Our target was a nucleotidyltransferase domain-containing protein from Micrococcaceae; the sequence we used may have been just one domain of it. Enzymes of this broad class transfer nucleotides onto other molecules.

Target sequence: MGSPKWREQPIQVTLFGSAARREMRHDSDIDLLFIVADGVGDQLYEAISDLAIDAYRLTGNDVRPMVYEVAEVHPAPIFDSIGREGVHIFGDSHWLSRQLNALTTPSLMPT

The binder was a 73-residue minibinder, and it started out like this.

Starting binder: PSLYYARRIASSLERLFAAAPGMTPKRALRLYRIYRRAAERAIPPDASPEEVAEVERELERAYQSALRRIRRQ

This is the structural model for those sequences.
Amino acid sequence: MGSPKWREQPIQVTLFGSAARREMRHDSDIDLLFIVADGVGDQLYEAISDLAIDAYRLTGNDVRPMVYEVAEVHPAPIFDSIGREGVHIFGDSHWLSRQLNALTTPSLMPT
Amino acid sequence: PSLYYARRIASSLERLFAAAPGMTPKRALRLYRIYRRAAERAIPPDASPEEVAEVERELERAYQSALRRIRRQ
């Protein structure tokens, strides 16, 4: 493990917002959703900060992380938008949709 | 790195607190720490102590405002 990368990795990283809709302007934000395991160490959060500033240095656009631990994810309109329009960046591209389906699909049948 | 971008990071944190679902004190502190670290890295090394303090106050103000909003819920 000689990687200078992250000791803990996000479960899912997804680009959303205007960049995902291909509506970028020179002053548009780059919005990134990070789903992370419950109780991750501070090093992952520091890596997210470093990524945001490094991505700004490469692109010239503000980078805005939005971070949720697994237990914090719940149905909300922004997650529906991310599911429709998001661009997969890293990790499990289906985690968010599976979690939202599990939270909104009650088990009614004992089959 | 620039002071302008450091201030845009503080403004972005404020907008995130207003828009993001499921805001709690734990999430607010996490986002505050993430954005503070990024802003501190964006501040130029030749910034005056007063310029640094202004950026830090903007970030802390956004965080405290988020906490007050949470307590009213």

Every structure and every binding outcome in this talk was computed, none was measured, and whether any of these designs really binds is unknown.

The site combined two target helices, one running through Y45, S49 and I53 and the other through E72 and I78, with the strand residues from V63 to E69 and nearby loops. It had greasy patches, but also many acids, among them D50, D62, E69 and E72. The binder met it with its first two helices and the loop between them. In each round, substitutions were made together on the best design so far, which I'll call the reference.

## Round 1: positions 30, 33 and 37

The substitutions were R30→Q, R33→Q and R37→M, all on binder helix 2. The variant was predicted to bind far more weakly, so the starting design remained the reference. There, R30 had paired with the target's E69 and E72 and hydrogen-bonded to Y45, R37 had paired with D50, and R33 had only brushed S49. The variant gave no reliable placement, so its new contacts can't be read. A likely reason is that three positive charges were removed from a binder facing an acidic surface.

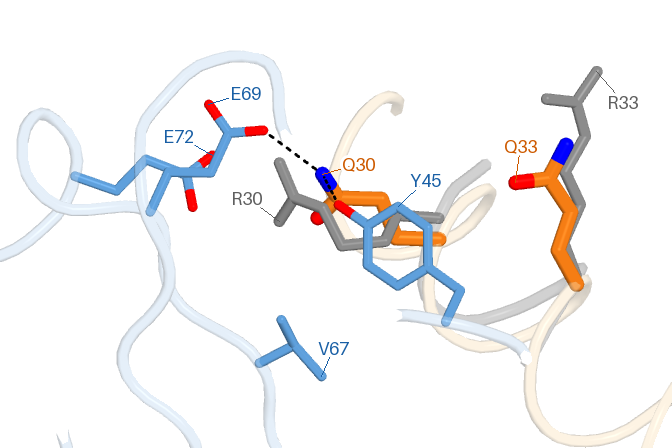
R30→Q and R33→Q near the target's Y45, V67, E69 and E72, with the old side chains in gray, the new ones in orange and the target's residues in blue. Throughout, dashed lines are the polar contacts of just the one model drawn; the text goes by what most predictions agree on, which may be fewer bonds.

## Round 2: positions 8, 34, 41 and 42

Next came R8→E, I34→V, R41→K and A42→N. The modelled interface deteriorated greatly, and the reference stayed put. In it, R8 on helix 1 had paired with the target's D62. On helix 2, I34 had sat against Y45, S49 and V67, R41 had paired with D50 and D54, and A42 had lightly touched I53. The variant's pose was too uncertain to compare. Glutamate at 8 probably hurt, since it set an acid where a base had faced D62, but the round didn't isolate it.

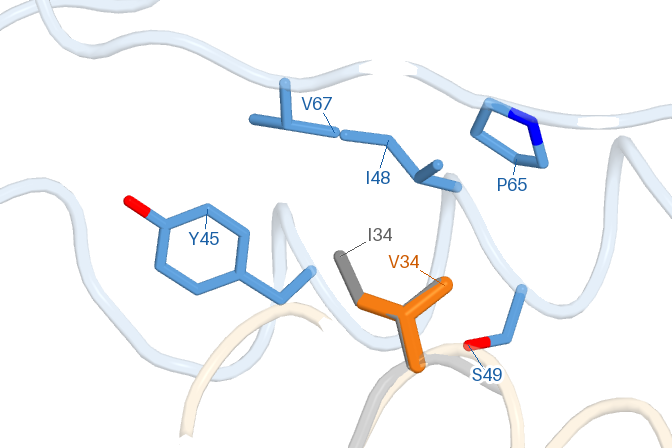
I34→V, laid onto the earlier design's pose, near the target's Y45, S49, P65 and V67.

## Round 3: positions 8, 16 and 20

This round took R8→W, L16→H and A20→G. It came out far behind in the prediction, and the reference was kept. Leucine 16, on helix 1, had packed against the target's M66, while A20, in the loop, had made only light contact with M66 and Y68. No trustworthy pose emerged. Tryptophan is large and uncharged, so it could not have replaced the R8 salt bridge to D62, which may be part of the story.

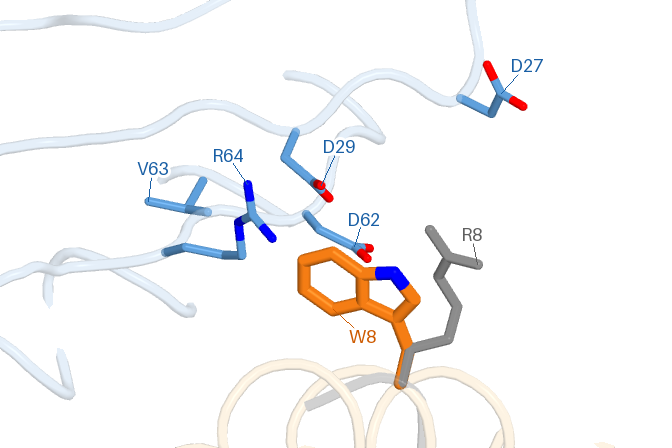
R8→W, laid onto the earlier design's pose, near the target's D29, D62 and R64.

## Round 4: positions 20, 21 and 37

Here the substitutions were A20→L, P21→G and R37→L. The variant was predicted to bind much more weakly, and the reference held. Loop residue P21 had packed on the target's Y68, A76 and I78, with its backbone hydrogen-bonded to Y68. The model was unsure where this variant sat. Glycine has no side chain to fill that greasy pocket, a plausible cause, though leucine at 37 also gave up the charge facing D50.

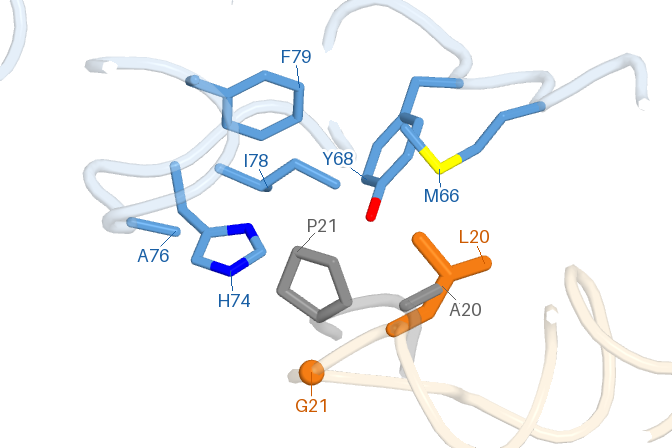
P21→G and A20→L near the target's M66, Y68, A76 and I78.

## Round 5: positions 8, 16, 30 and 37

R8→Q, L16→H, R30→T and R37→E were combined. The modelled interface became far worse, leaving the reference unchanged. Three arginines that had paired with target acids were gone, and so was the leucine against M66. Again the placement was unreliable. The harshest change was probably at 37, where glutamate brought a negative charge towards the target's E46 and D50.

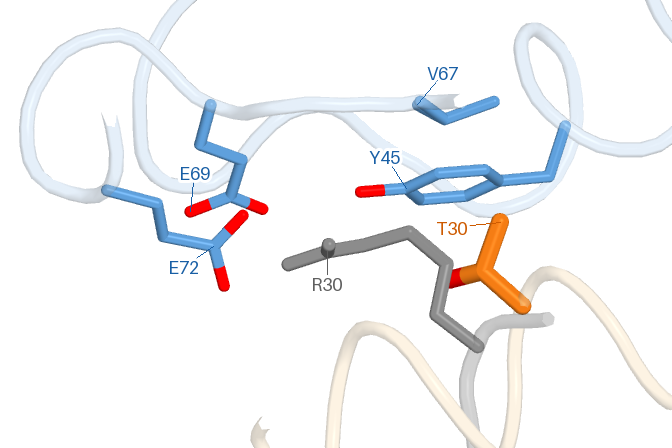
R30→T near the target's Y45, V67, E69 and E72.

## Round 6: positions 5, 8, 15 and 37

The set was Y5→A, R8→P, R15→Y and R37→K. It fell far behind in the prediction, and the reference was retained. This time the pose could be read, and it had shifted. Alanine 5 still touched the target's I53 and Y56 but had lost D62; proline 8 packed on D62 without a salt bridge; and lysine 37 no longer held E46, S49 or D50. Tyrosine 15 did gain M66 and I78, whereas R15 had merely sat near the like-charged R64. Meanwhile P21 lost its backbone bond to Y68 and its packing on A76 and I78. The lost charge pairs probably outweighed the new packing.

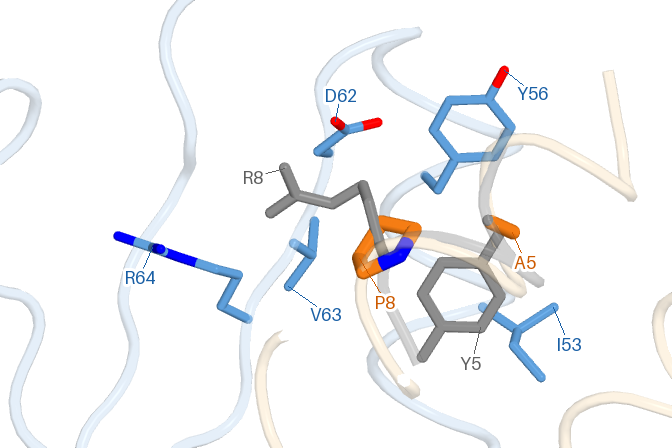
Y5→A and R8→P, with the old binder laid onto the new pose, near the target's I53, Y56 and D62.

## Round 7: positions 5, 27, 33 and 37

Y5→R, R27→Q, R33→E and R37→K followed. The prediction was far weaker binding, so the reference carried on. Tyrosine 5 had packed on the target's I53, Y56 and D62. Arginine 27 had paired with E72, packed on Y68 and hydrogen-bonded to the backbone of V67. The new pose was not dependable. Glutamine is neutral and could not have restored the E72 salt bridge, which may have contributed.

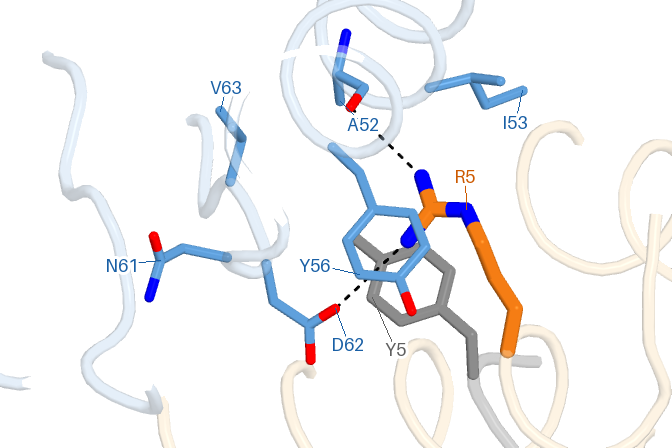
Y5→R near the target's I53, Y56 and D62.

## Round 8: positions 27, 35 and 43

The substitutions were R27→E, Y35→L and I43→A. The modelled interface deteriorated sharply, and the reference remained. Tyrosine 35, on helix 2, had packed on the target's R64 and P65 and hydrogen-bonded to the backbone of P65; I43 had held no lasting contact. The variant had no settled pose. Reversing the charge at 27, opposite E72, was a likely source of trouble.

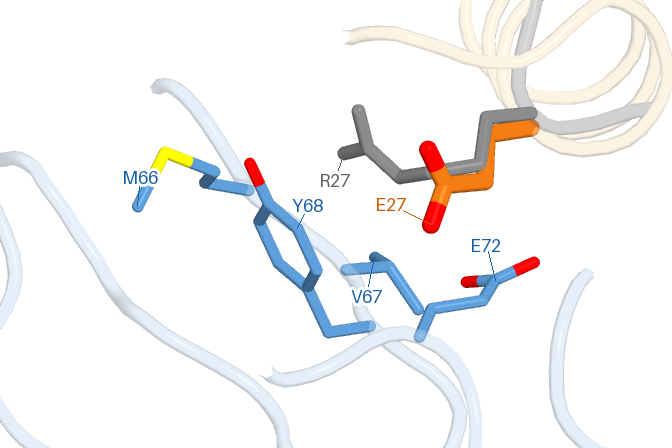
R27→E, laid onto the earlier design's pose, near the target's V67, Y68 and E72.

## Round 9: positions 5, 26 and 41

Y5→M, K26→H and R41→Y were tried together. They came out far behind, and the reference was not replaced. Lysine 26 had paired with the target's E69, and R41 with D50 and D54 while packing on I53. The new arrangement could not be trusted. Tyrosine at 41 is neutral, so the loss of charge beside those two aspartates may explain part of the drop.

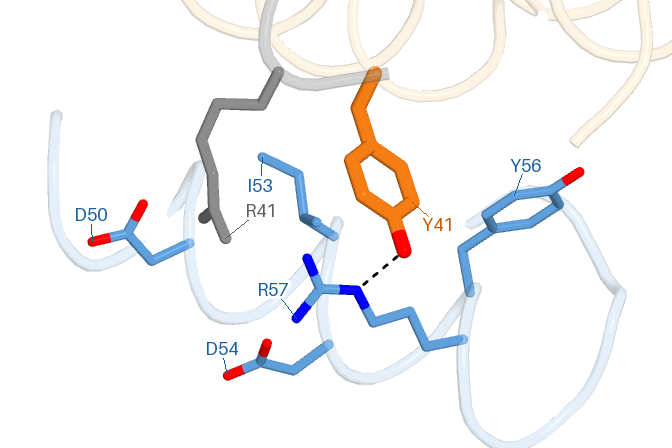
R41→Y near the target's D50, I53, D54 and R57.

## Round 10: positions 5, 20 and 34

This round paired Y5→L with A20→L and I34→Y. Predicted binding was far weaker, and the reference stood. Isoleucine 34 had nestled against the target's Y45, S49 and V67, with its backbone hydrogen-bonded to S49. The model found no clear placement. Tyrosine is much bulkier than isoleucine, so crowding at 34 is one reasonable guess.

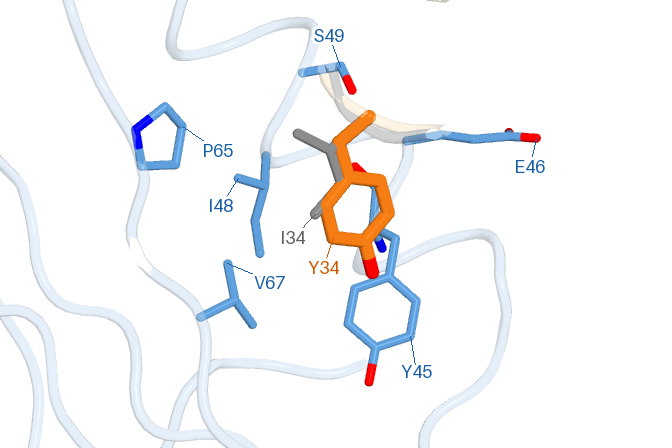
I34→Y, laid onto the earlier design's pose, near the target's Y45, S49 and V67.

## Round 11: positions 5, 26 and 37

Y5→Q, K26→R and R37→H made up the set. The variant was predicted to bind far more weakly, and the reference kept its place. Yet much of the interface survived. Arginine 26 still paired with the target's E69, and histidine 37 still packed on E46 and S49, with a hydrogen bond to D50 in place of the salt bridge. Glutamine 5 kept Y56 but lost I53 and D62. Those modest losses don't fully account for so large a drop.

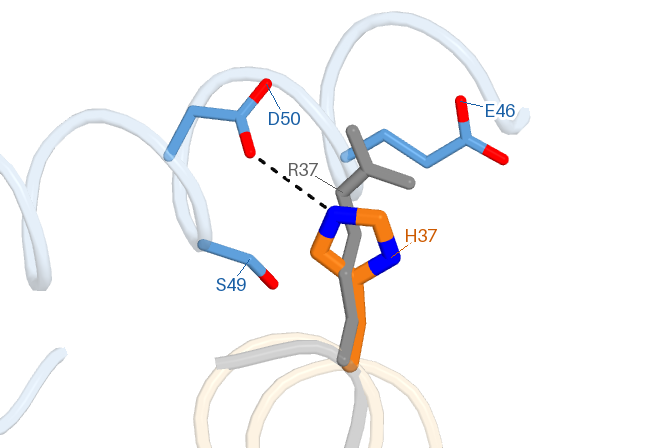
R37→H near the target's E46, S49 and D50.

## Round 12: positions 5, 22 and 30

Next were Y5→S, G22→A and R30→H. The modelled interface worsened greatly, with no change of reference. Glycine 22, in the loop, had only grazed the target's Y68 and H74, so positions 5 and 30 had more to lose. The pose was again uncertain. Serine is small and polar, probably a poor stand-in for tyrosine beside I53 and Y56.

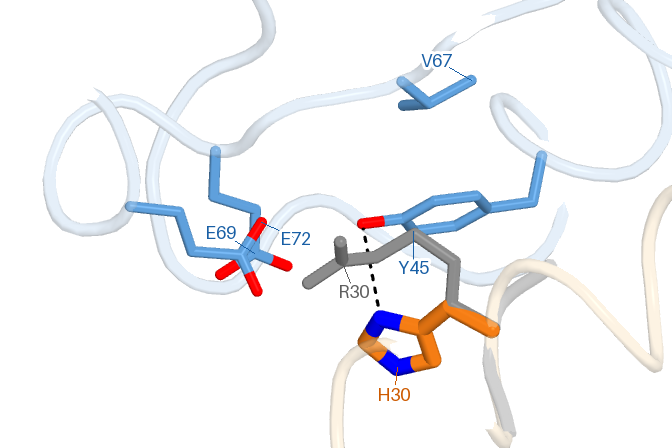
R30→H near the target's Y45, V67, E69 and E72.

## Round 13: positions 5, 27, 34 and 35

Y5→F, R27→I, I34→P and Y35→F came together. The variant landed far behind in the prediction, and the reference continued. Both phenylalanines kept an aromatic ring but dropped a hydroxyl, and isoleucine 27 dropped the charge that had met the target's E72. No firm pose came back. Proline within a helix tends to disrupt it, so I34→P was a probable culprit, though not a proven one.

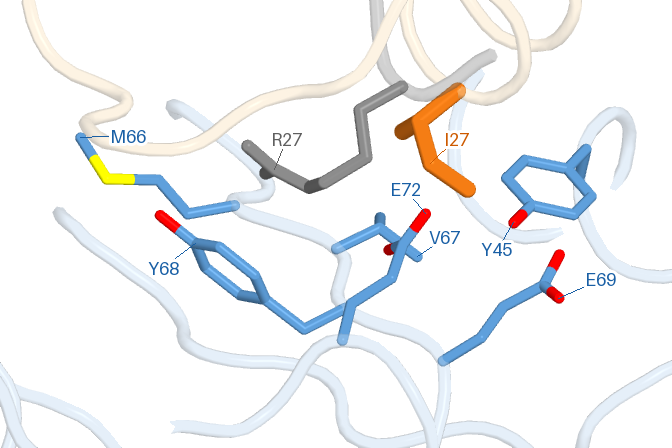
R27→I near the target's V67, Y68, E69 and E72.

## Round 14: positions 5, 7, 37 and 58

The substitutions were Y5→L, R7→Y, R37→K and E58→L. The result was predicted to bind more weakly, by a plain margin, and the reference stayed. Positions 7 and 58 held no lasting target contact before or after. Leucine 5 kept only Y56, and lysine 37 still packed on E46 and S49 but lost its salt bridge to D50. P21 also lost its backbone bond to Y68 and its packing on A76 and I78. R15 gained a salt bridge to D62, and A38 new packing on S49 and I53, but these gains probably did not make up for the losses.

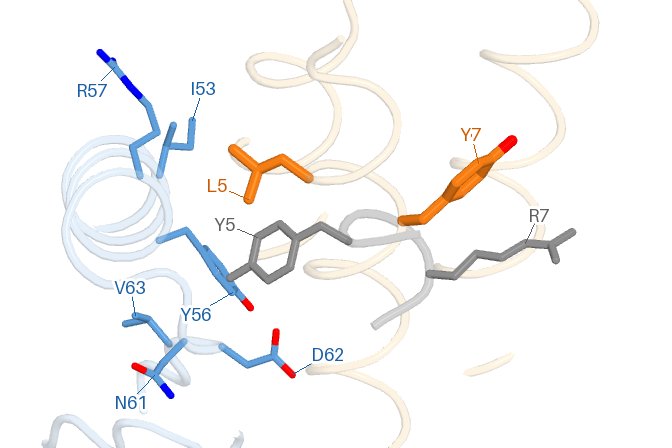
Y5→L and R7→Y near the target's I53, Y56 and D62.

## Round 15: positions 12, 16, 19 and 38

S12→R, L16→M, A19→T and A38→M were introduced. The variant was predicted to bind far more tightly, and it became the new reference. Serine 12 had touched only the target's R64; arginine 12 paired with D29 and D62, despite sitting near the like-charged R64. Methionine 38, on helix 2, packed on S49, A52, I53 and P65, where alanine had barely reached. Methionine 16 kept M66, and position 19 stayed out of contact. Elsewhere, R27 gained a hydrogen bond to Y68 and R33 a salt bridge to D42. Added charge and greasy bulk probably both helped, but their shares can't be separated.

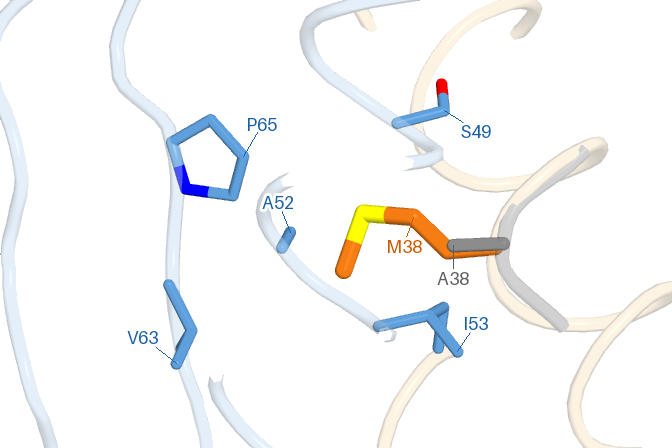
A38→M near the target's S49, A52, I53 and P65.

## Round 16: positions 8, 9, 20 and 21

On this new reference, the substitutions were R8→M, I9→V, A20→G and P21→L. The modelled interface deteriorated greatly, and the round 15 design stayed as reference. Methionine 8 packed on the target's D62 but had no charge to pair with it. Leucine 21 lost everything P21 had held: the backbone bond to Y68 and the packing on Y68, H74, A76, I78 and F79. R27 also lost its salt bridge to E72, while Y5 gained a hydrogen bond to D62. Losing the loop's anchorage was probably costly.

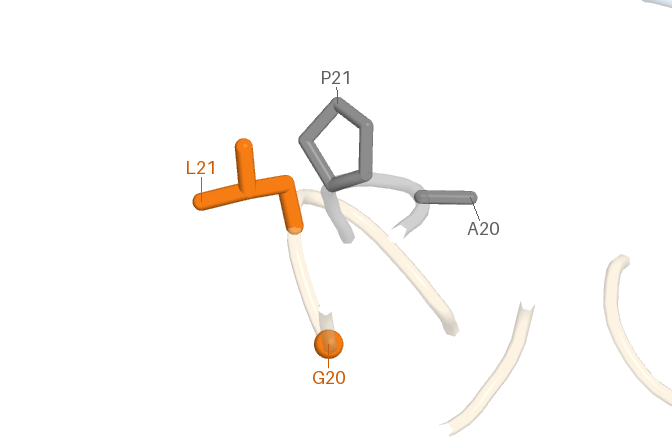
P21→L and A20→G, with the old binder laid onto the new pose; no target residue is close enough to be drawn.

## Round 17: positions 1, 5 and 23

The set was P1→M, Y5→L and M23→N. It came out plainly ahead in the prediction and replaced the reference. Methionine 1, at the start of the chain, packed on the target's I53, Y56 and R57, where proline had barely met R57. Leucine 5 kept Y56 but gave up D62. Position 23 touched nothing lasting in either design, and A20 picked up packing on M66. The long, greasy methionine may have more than covered for the smaller residue at 5.

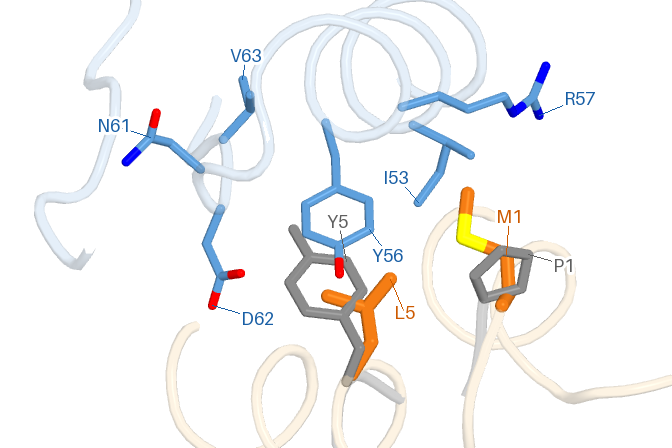
Y5→L and P1→M near the target's I53, Y56, R57 and D62.

## Round 18: positions 8, 12 and 35

R8→L, R12→A and Y35→L were made on the round 17 design. Predicted binding was far weaker, so that design remained the reference. The salt bridges from R8 to the target's D62 and from R12 to D29 and D62 vanished, as did Y35's packing on P65 and its bond to that residue's backbone. R27 lost its ties to V67's backbone and to E72. Stripping two positive charges from beside D29 and D62 probably mattered, though Y35→L may have too.

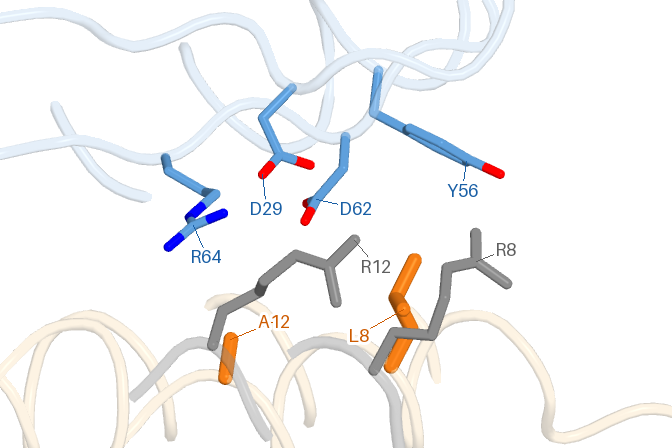
R12→A and R8→L near the target's D29, Y56, D62 and R64.

## Round 19: positions 12, 34, 35 and 37

Finally came R12→K, I34→T, Y35→M and R37→Y. The variant fell far behind in the prediction, and the round 17 design was kept. Lysine 12 preserved the salt bridges to the target's D29 and D62, so its contacts don't explain the fall. Threonine 34 kept its backbone bond to S49 but lost its packing on Y45 and V67. Methionine 35 barely met P65, and tyrosine 37 kept E46 and S49 but not the D50 salt bridge. The smaller, more polar threonine probably suited the greasy spot less well.

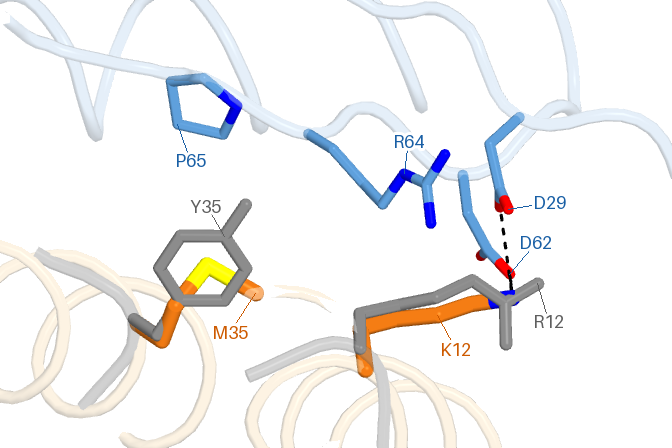
R12→K and Y35→M near the target's D29, D62, R64 and P65.

## What this target wants

The best design overall was the one from round 17, predicted to bind far more tightly than the starting binder.

Final binder: MSLYLARRIASRLERMFATAPGNTPKRALRLYRIYRRMAERAIPPDASPEEVAEVERELERAYQSALRRIRRQ

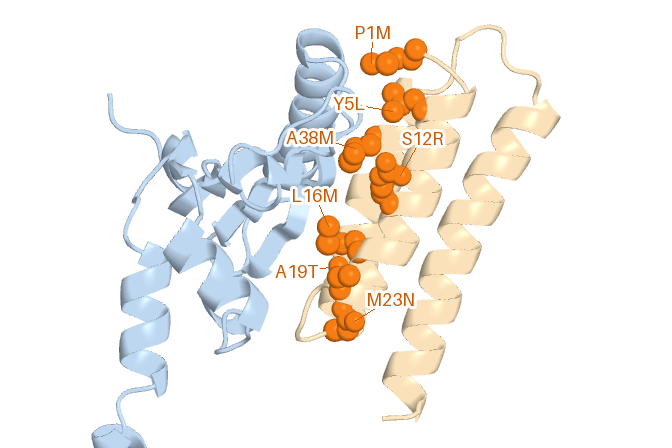
The whole final complex, with the target in pale blue, the binder in pale orange and the side chains that differ from the start as orange spheres.

The predictions favored positive charge facing the target's acids: arginine at 8 and 12 towards D62, with 12 also reaching D29; lysine at 26 towards E69; and arginine at 27, 30, 33, 37 and 41 towards E72, E69, D42 and D50. Every round that removed one of these charges lost, though always alongside other substitutions. Keeping the charge was no guarantee either: rounds with lysine at 12, 37 or 41, or arginine at 26, lost too.

Between the charges, the site favored greasy side chains of the right size. Isoleucine at 34 sat against Y45 and V67, and valine, tyrosine, proline and threonine there all appeared in losing rounds. Methionine at 38 and 1 reached I53, and methionine at 16 held M66. Position 5 was less clear: leucine lost in two rounds and won in one, beside methionine 1. Tyrosine at 35 paired packing on P65 with a backbone hydrogen bond, and leucine, phenylalanine and methionine never featured there in a winner. In the loop, proline 21 was best left alone, since both glycine and leucine came with large predicted losses.

What to avoid, then, is acid facing acid, neutral replacements for the pairing arginines, and proline within helix 2. Because the substitutions came in groups, these are leanings for single positions, not proofs.